# An antibody Fv against a Prevotellaceae DUF3791 protein

A glutamate sits in a short loop between helices on our target, a DUF3791 domain-containing protein from Prevotellaceae, with a valine and tyrosines close by.

Target sequence: MTKEQINKYLTNRAVDKMTEYLMQDYNISIEQALDFIYNSDTYQKLNDKETGLYVESPAYIYQLLDREYKTGVFA

Starting Fv: VH: QVQLVQSGAEVKKPGASVKLSCKASGFTDDFYSISWVRQAPGQGLEWMGEIKPEVGITNYAQKFQGRVTITADTSTSTAYMELSSLRSEDTAVYYCARAILIEDESGNSEYVPSFDSWGQGTLVTVSS VL: DIQMTQSPSSLSASVGDKVTITCHASQGISKYLAWYQQKPGKAPKPLIYAASSLHSGVPSRFSGGGSGADYTLTISSLQPEDFATYYCQQGFSPLGTFGQGTKVEIK

This is the structural model for those sequences.
């Protein structure tokens, strides 16, 4: 796989898992989950190749998203 | 199976730098990381940092931030670790270790990274 | 950083004993927990990944368990080749950290 293919694959996997986890944890629709994710600072960092966040486990990335969901801030 | 072969033992004085190598051979198709882990005499394992060679992303333990630099050359399947400003407490065996980070093809299954391959270790002695 | 604490630091046991080693993480790590065996002068050998899955070639007397922040390694019937030091390691965060080790010695 090329570097671009790895990046796209891992980023998509992370979004898919975060969507699933958010829906399960807060009993919200897929549309609500995706809307939150795509407008989050967590997604901004996930999509920024220079941060390297996309190479981490979906569970780790979701911990960041979940914290942002609960508190309103990326931390 | 993947084999990790490390460079030979080093003797250094305080204040010097050391650069170690770790060459991987065998299968390399998976997305992976190379970590450097050291062990001082009679002590436990200490994680220093990692590189994901295919994308060049590094992470360093806070203790080593500013002193350690990890690099990789994907064309030779070799990772490097450079530790600067050496002190006597840096005397240790330095291991490289590989983890496979991409989940398998079983669909929704995730697998956890773990070090499935270790190099033989390289002794670095720092003496005044 | 996620800190990993093993208990006990050392233990003495006889061949045939059941041995249990615990590992506590400073936060939940979602079963991103591995165990390694190390003998003097040798590189560590992988035993367990994902908290409970055995690496290929590892005898079935080894088992792992736990969730959240608390994990165990169990050797159901200790063999002569099992006298070694055991380490847990978390792979949850980018900064993979090890426990301090548990030395298993002959009683």
């Amino acid at each position: 796989m090329t570097k671009e293919q790895i990046n796209k694959y891992l980023t998509n996997r992370a979004v898919d898992k975060m969507t699933e986890y958010l829906m399960q944890d807060y009993n919200i629709s897929i549309e609500q989950a995706l809307d939150f994710i795509y407008n989050s600072d967590t997604y901004q960092k996930l999509n920024d190749k220079e941060t390297g966040l996309y190479v981490e486990s979906p569970a780790y990335i979701y911990q960041l998203l979940d914290r942002e969901y609960k508190t309103g801030v990326f931390a | 199976q993947v084999q990790l072969v490390q460079s030979g033992a080093e003797v250094k004085k305080p204040g010097a730098s050391v650069k170690l190598s770790c060459k991987a051979s065998g299968f390399t198709d998976d997305f992976y990381s190379i970590s450097w882990v050291r062990q001082a005499p009679g002590q436990g394992l200490e994680w220093m940092g990692e590189i994901k060679p295919e994308v060049g992303i590094t992470n360093y333990a806070q203790k080593f931030q500013g002193r350690v630099t990890i690099t990789a050359d994907t064309s030779t399947s070799t990772a490097y670790m450079e530790l600067s400003s050496l002190r006597s407490e840096d005397t240790a065996v330095y291991y490289c270790a590989r983890a496979i980070l991409i989940e398998d093809e079983s669909g929704n299954s995730e697998y956890v990274p773990s070090f499935d391959s270790w190099g033989q270790g390289t002794l670095v002695t720092v003496s005044s | 950083d996620i800190q990993m604490t093993q208990s006990p630091s050392s233990l003495s046991a006889s061949v045939g004993d059941k041995v249990t080693i615990t590992c506590h993480a400073s936060q939940g790590i979602s079963k991103y927990l591995a165990w390694y065996q190390q003998k003097p002068g040798k590189a560590p050998k992988p035993l367990i990944y994902a908290a409970s899955s055995l690496h290929s070639g590892v005898p079935s007397r080894f088992s792992g368990g736990g969730s959240g922040a608390d994990y165990t390694l169990t050797i159901s019937s200790l063999q002569p080749e099992d006298f070694a030091t055991y380490y847990c390691q978390q792979g949850f965060s980018p900064l993979g950290t090890f426990g301090q080790g548990t030395k298993v010695e002959i009683k």

All structures and binding effects here are computed, not measured. Numbering runs sequentially along each chain; antibody residues carry VH or VL, and unlabelled residues are the target's. Each candidate is built on, and compared with, the best design so far, called the reference.

## 1. VH E54Q and VL G91F

VH Glu54, in CDR-H2, rests against Ile6, while VL Gly91, in CDR-L3, makes no lasting contact. With these edits the complex is predicted to strengthen, and this candidate becomes the reference.

VH Gln54 stays on Ile6, where a neutral amide plausibly suits better than a charge. VL Phe91 finds no steady partner. VH Val55 gains Ile6, and VH Asp29 and VH Ile102 reach Met1. Glu56 loses both its salt bridge to VH Lys52 and its unfavorable proximity to VH Glu50.

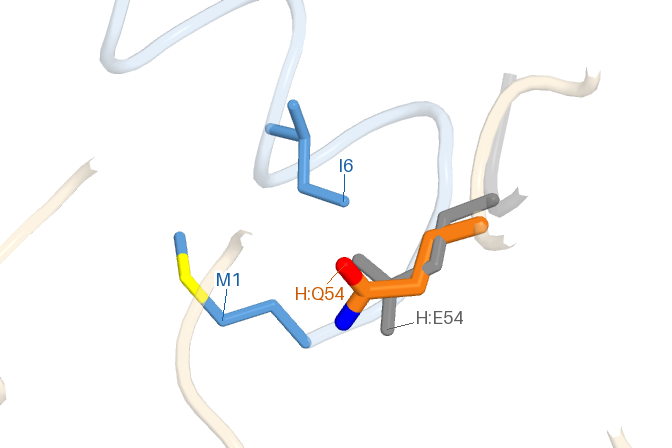
VH E54Q beside Met1 and Ile6, with the old side chain gray, the new one orange and target residues blue. Throughout, dashed lines are the polar contacts of just the one model drawn; the text follows the consensus of the predictions, so the two can differ.

## 2. VH K52H and VL F92Y

VH Lys52 lies on Val55. VL Phe92 covers Ala59, Tyr60 and Gln63, its backbone hydrogen-bonding to Ser57. The predicted call is reduced binding, so the reference stands.

VH His52 keeps Val55. VL Tyr92 gains a hydrogen bond to Gln63 but drops the one to Ser57. The Met1 contacts also go and VH Glu50 again approaches Glu56, which together may outweigh the gain.

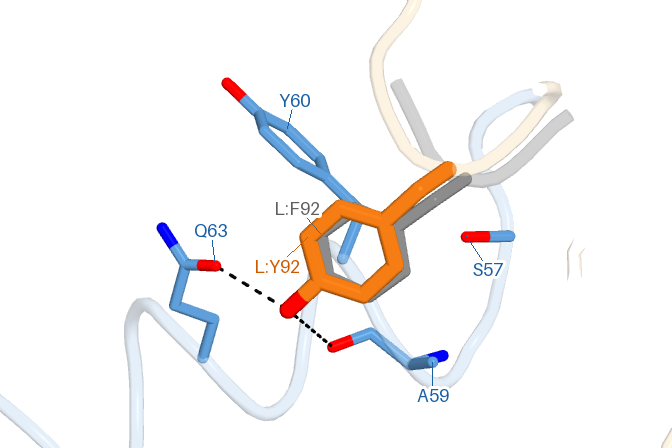
VL F92Y with Ser57, Ala59, Tyr60 and Gln63.

## 3. VH S109A and VL F92L

VH Ser109, in CDR-H3, grazes Arg13 and Lys17; VL Phe92 spans Ala59, Tyr60 and Gln63. The computed verdict is roughly neutral, and neither edit is kept.

VH Ala109 has no stable contact, and VH Glu110 trades its Lys17 salt bridge for a hydrogen bond to Tyr21. VL Leu92 gives up Gln63 but holds Ser57, Ala59 and Tyr60, suggesting that an aliphatic group can do much of the ring's work.

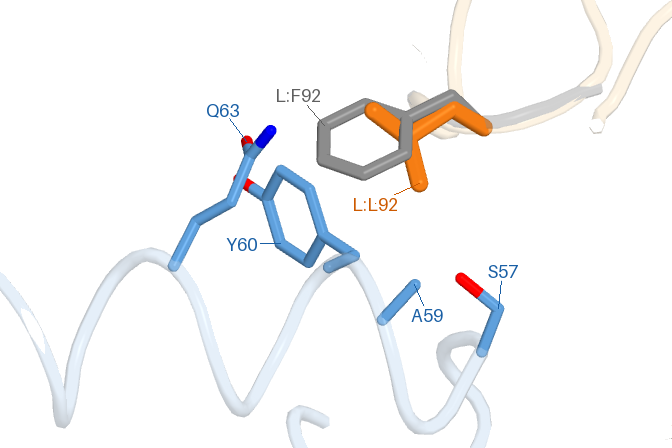
VL F92L with Ser57, Ala59, Tyr60 and Gln63.

## 4. VH F31M, L101E and I102L, with VL P94R

VH Phe31, in CDR-H1, nestles against Ile6, Leu10 and Val55. VH Leu101 brushes Arg13, VH Ile102 meets Met1, Tyr9 and Leu10, and VL Pro94 lies against Glu56 and Tyr60. The modelled complex weakens sharply, and the edits are dropped.

VH Glu101 forms a salt bridge with Arg13, as does VL Arg94 with Glu56. But VH Met31 only skims the hydrophobic patch and VH Leu102 disengages. Ion pairs, which must pay for desolvation, apparently cannot replace that packing.

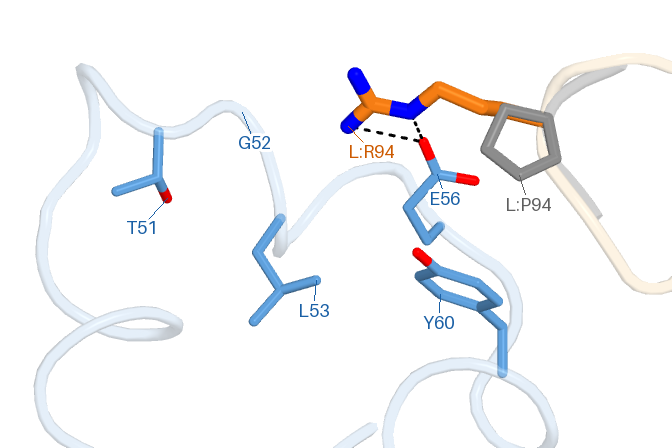
VL P94R among Thr51, Gly52, Leu53, Glu56 and Tyr60.

## 5. VH D29E and K52F

VH Asp29 shares a backbone hydrogen bond with Met1, and VH Lys52 sits on Val55. Predicted binding improves, giving a new reference.

VH Glu29 leaves Met1 and VH Ile102 loses its packing, while VH Asn59 gains a hydrogen bond to Glu56. VH Phe52 stays on Val55, and a nonpolar ring on valine is a plausible, though unisolated, source of the gain.

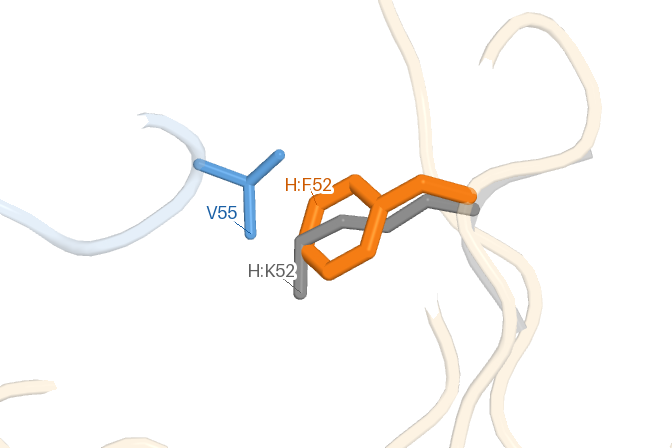
VH K52F beside Val55.

## 6. VH F52K and Q54E, with VL F91G and P94S

VH Phe52 contacts Val55, VH Gln54 contacts Ile6, VL Phe91 grazes Ser57, and VL Pro94 meets Glu56 and Tyr60. The prediction is strongly destabilizing, and the reference holds.

VL Ser94 hydrogen-bonds to Glu56 through backbone and side chain, while VH Asn59 lets go of it. The other edits restore starting residues with the same partners. Returning charges to Val55 and Ile6 may be the cost, but the serine's share cannot be separated.

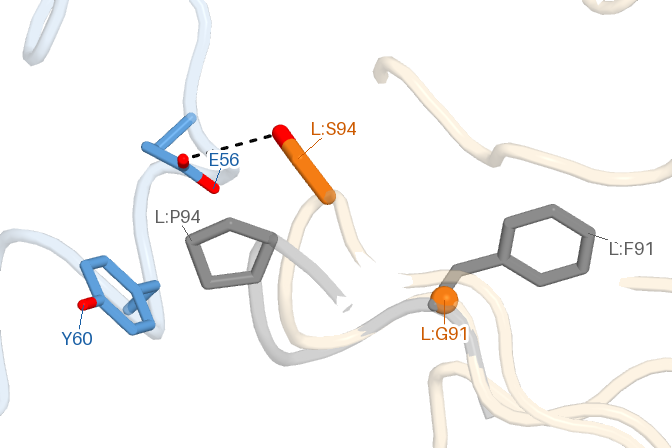
VL P94S and F91G with Glu56 and Tyr60.

## 7. VH I57Y, N59D and Y111W, with VL Y32F

VH Ile57 lies across Gly52 and Val55, VH Asn59 hydrogen-bonds to Glu56, and VH Tyr111 skims Arg13. VL Tyr32, in CDR-L1, rests on Ser57 and Ala59. Together the edits weaken the predicted complex greatly and are discarded.

No reliable binding mode emerges, so there are no contacts to interpret. An aspartate facing Glu56 and added bulk near Gly52 are only suspects.

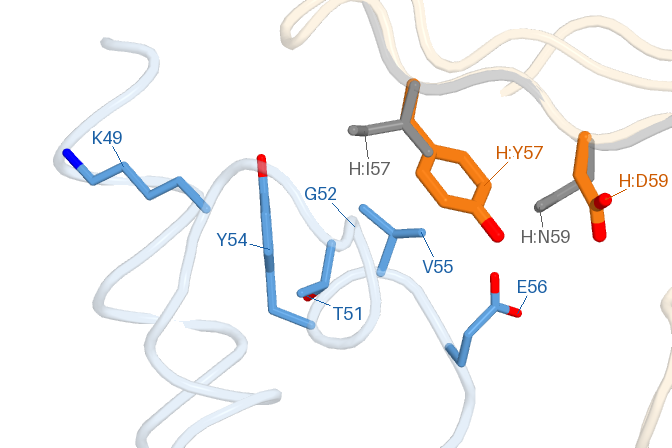
VH I57Y and N59D, laid onto the reference's pose, near Gly52, Tyr54, Val55 and Glu56.

## 8. VH F52N and VL F91V

VH Phe52 rests on Val55, and VL Phe91 just reaches Ser57. The call is lower predicted binding, leaving the reference unchanged.

VH Asn52 still meets Val55, but offers less nonpolar surface. VL Val91 has no steady contact, and VL Phe92 loses its backbone bond to Ser57; perhaps the neighboring ring helps shape CDR-L3.

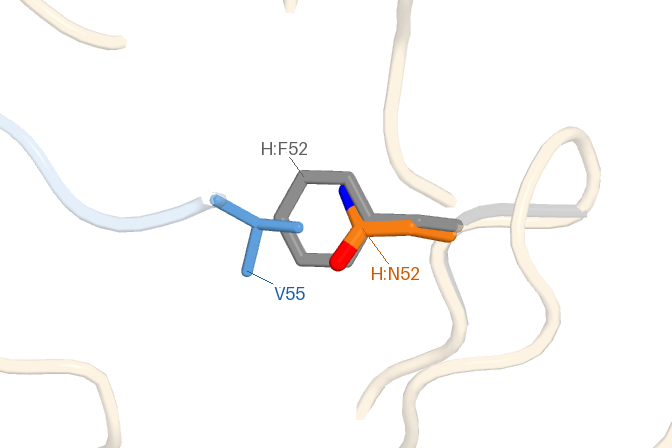
VH F52N beside Val55.

## 9. VH F52Y and I57T

Both VH Phe52 and VH Ile57 press on Val55, the isoleucine also reaching Gly52. The computed effect is destabilizing, so neither edit stays.

VH Tyr52 and VH Thr57 keep Val55, but the Gly52 contact and VL Phe92's bond to Ser57 disappear. Each edit adds a hydroxyl without gaining a hydrogen bond to the target, probably a poor trade beside valine.

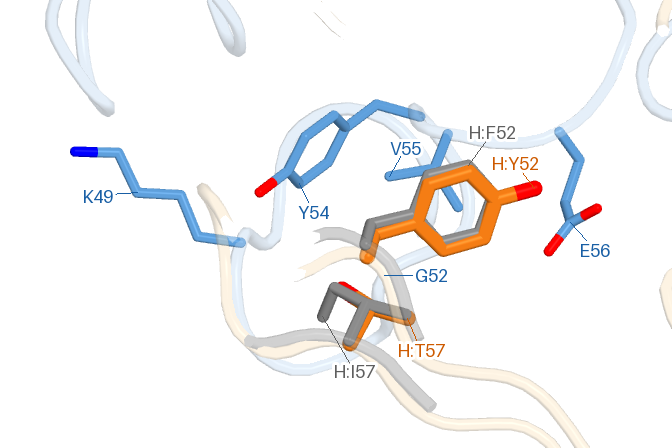
VH I57T and F52Y near Gly52, Tyr54, Val55 and Glu56.

## 10. VH E29S, with VL S30A, S93T and P94S

VH Glu29 has no steady partner, VL Ser30 brushes Ala59, VL Ser93 lies on Tyr60, and VL Pro94 contacts Glu56 and Tyr60. The complex is predicted to strengthen, and all these edits enter the reference.

VH Ser29 grazes Met1, while VL Ala30 and VL Thr93 keep their predecessors' partners. VL Ser94 hydrogen-bonds to Glu56 through its hydroxyl and its backbone, which now has the NH that proline lacks. Glu56 parts from VH Asn59 and the like-charged VH Glu50, and VH Ile57 gains Tyr54. The serine may well help, though it did not rescue candidate 6.

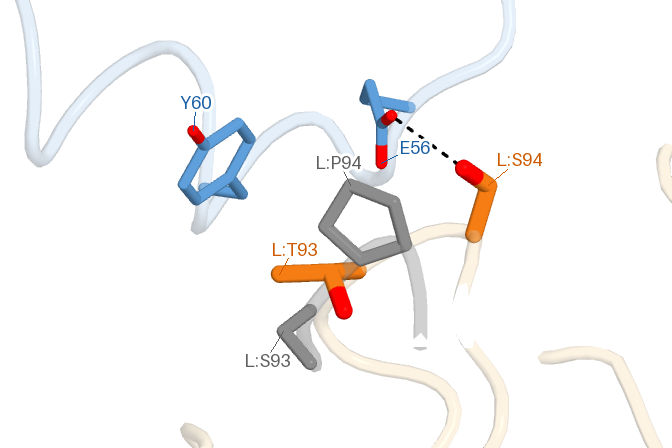
VL P94S and S93T with Glu56 and Tyr60.

## 11. VL Y32M and S94M

VL Tyr32 covers Ser57 and Ala59, and VL Ser94 hydrogen-bonds to Glu56. Modelled binding falls steeply, so the reference stays.

VL Met32 only skims Ser57. VL Met94 lies against Val55 and Glu56 and retains the backbone bond, but has no hydroxyl to offer. Losing both the ring's packing and that polar contact is the likely cost.

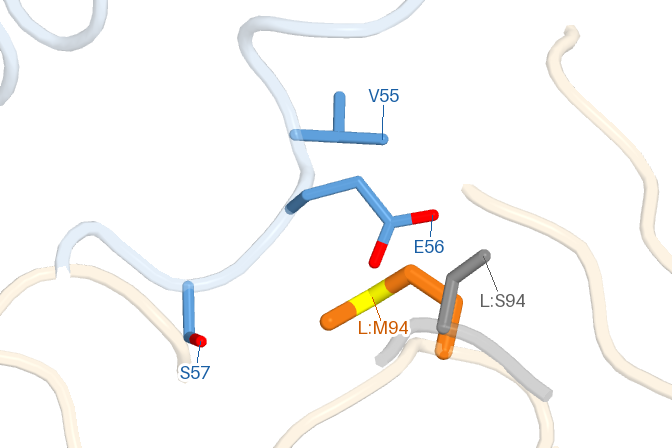
VL S94M with Val55, Glu56 and Ser57.

## 12. VH F31S, F52N, V55I and L101K

VH Phe31 contacts Ile6, Leu10 and Val55, and VH Phe52 shares Val55. VH Val55 meets Lys3 and Ile6, while VH Leu101's backbone hydrogen-bonds to Arg13. The predicted verdict is severely destabilizing, and nothing is kept.

The antibody docks differently: VH Ser31 is disengaged, VH Asn52 brushes Glu56, VH Ile55 moves to Thr51, Leu53 and Phe74, and VH Lys101 forms a salt bridge with Glu56. Removing both rings probably unseats the original pose.

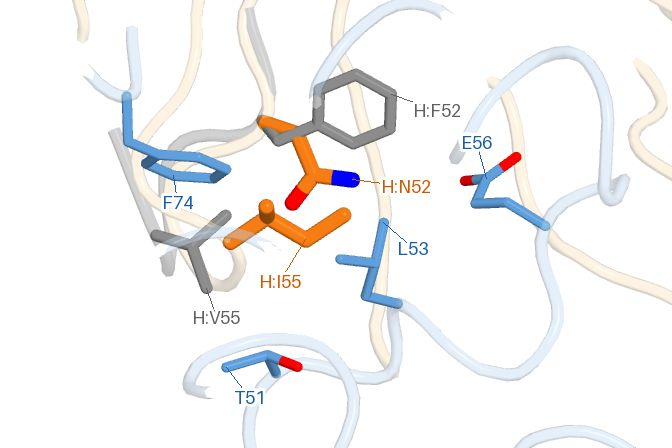
VH V55I and F52N near Thr51, Leu53, Glu56 and Phe74, with the old binder laid onto the new pose.

## 13. VH V55D and I102M

VH Val55 sits against Lys3 and Ile6, and VH Ile102 against Met1 and Tyr9. With these edits the computed complex weakens markedly, and the reference remains.

VH Asp55 keeps Lys3 and hydrogen-bonds to Tyr54 but abandons Ile6, while VH Met102 finds no lasting contact. Lost hydrophobic packing again seems to outweigh a polar gain.

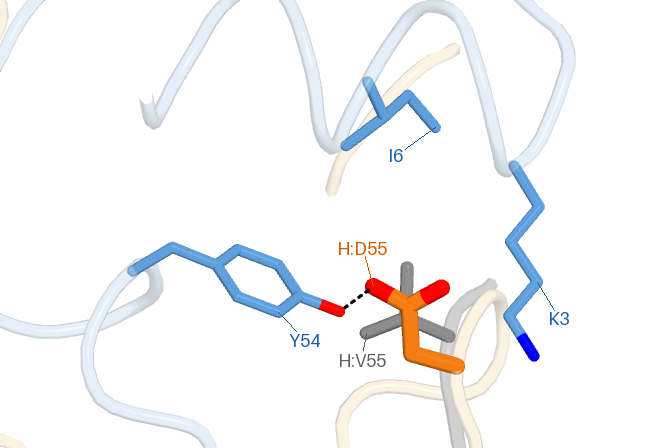
VH V55D with Lys3, Ile6 and Tyr54.

## 14. VH Q54E and VL T93S

VH Gln54 rests on Ile6, and VL Thr93 on Tyr60. The prediction is reduced binding, so both edits are set aside.

The partners are unchanged and VH Asp30 even gains Met1, so the contacts do not explain the decline. A charge beside Ile6 would fit candidates 1 and 6, but the missing threonine methyl could also matter.

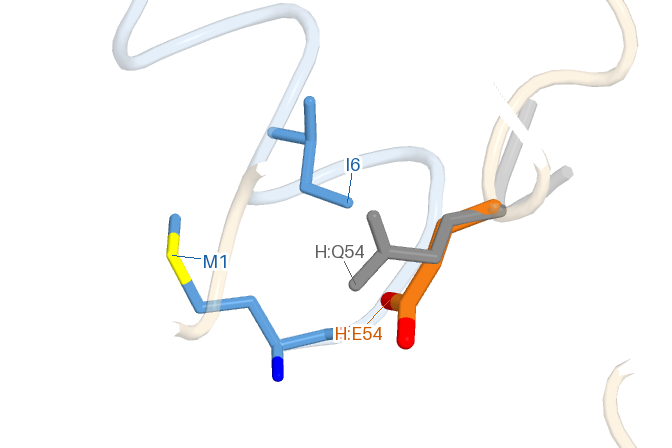
VH Q54E beside Met1 and Ile6.

## 15. VH E110Y, with VL A30D, Y32N and F92Y

VH Glu110 forms a salt bridge with Lys17. VL Ala30 grazes Ala59, VL Tyr32 covers Ser57 and Ala59, and VL Phe92 spans Ala59, Tyr60 and Gln63. The computed verdict is heavily destabilizing, and the reference stands.

VL Tyr92 keeps the Ser57 bond and hydrogen-bonds to Gln63 and the Ala59 backbone, while VL Asp30 settles on Ala59. However, VL Asn32 scarcely reaches its partners and VH Tyr110 only brushes Tyr9 and Arg13. The lost packing and salt bridge probably dominate.

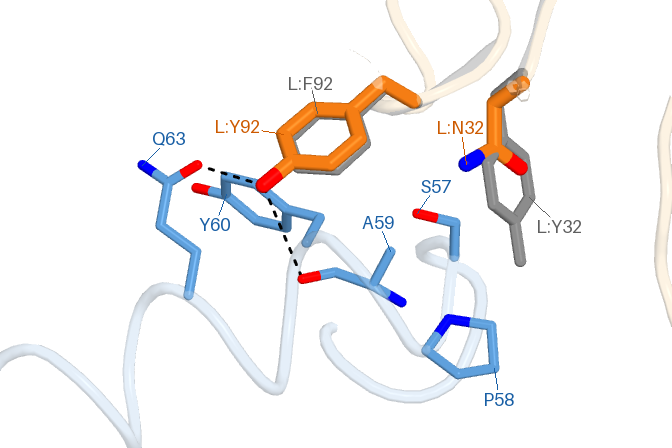
VL F92Y and Y32N with Ser57, Pro58, Ala59, Tyr60 and Gln63.

## What this target wants

Candidate 10 is the best overall, with a confidently modelled interface and far better predicted binding than the start. It carries VH D29S, K52F and E54Q, and VL S30A, G91F, S93T and P94S.

Final Fv: VH: QVQLVQSGAEVKKPGASVKLSCKASGFTSDFYSISWVRQAPGQGLEWMGEIFPQVGITNYAQKFQGRVTITADTSTSTAYMELSSLRSEDTAVYYCARAILIEDESGNSEYVPSFDSWGQGTLVTVSS VL: DIQMTQSPSSLSASVGDKVTITCHASQGIAKYLAWYQQKPGKAPKPLIYAASSLHSGVPSRFSGGGSGADYTLTISSLQPEDFATYYCQQFFTSLGTFGQGTKVEIK

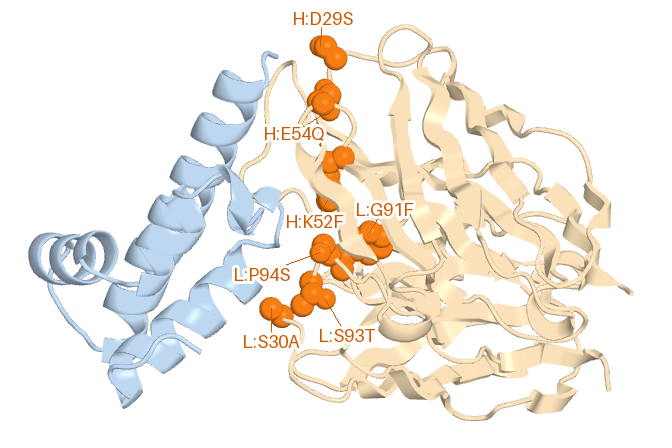
The final complex, with the target pale blue, the binder pale orange and side chains that differ from the start as orange spheres.

Since edits always came in groups, each preference is an inference. The predictions favor nonpolar cover for Ile6, Leu10 and Val55, from VH Phe31, VH Phe52, VH Val55 and VH Ile57, with neutral VH Gln54 alongside and branched VH Ile102 on Met1 and Tyr9. For Glu56 they favor a small hydrogen-bond donor, VL Ser94. The stretch from Ser57 to Gln63 suits VL Tyr32, VL Thr93 and a hydrophobic residue at VL 92, where leucine appears tolerated. VL Phe91 may help indirectly, and the VH Glu110 salt bridge to Lys17 seems replaceable.

The predictions argue against charges beside Ile6 or Val55, against removing the rings at VH 31, VH 52 or VL 32, and against trading close packing for extra salt bridges or hydrogen bonds.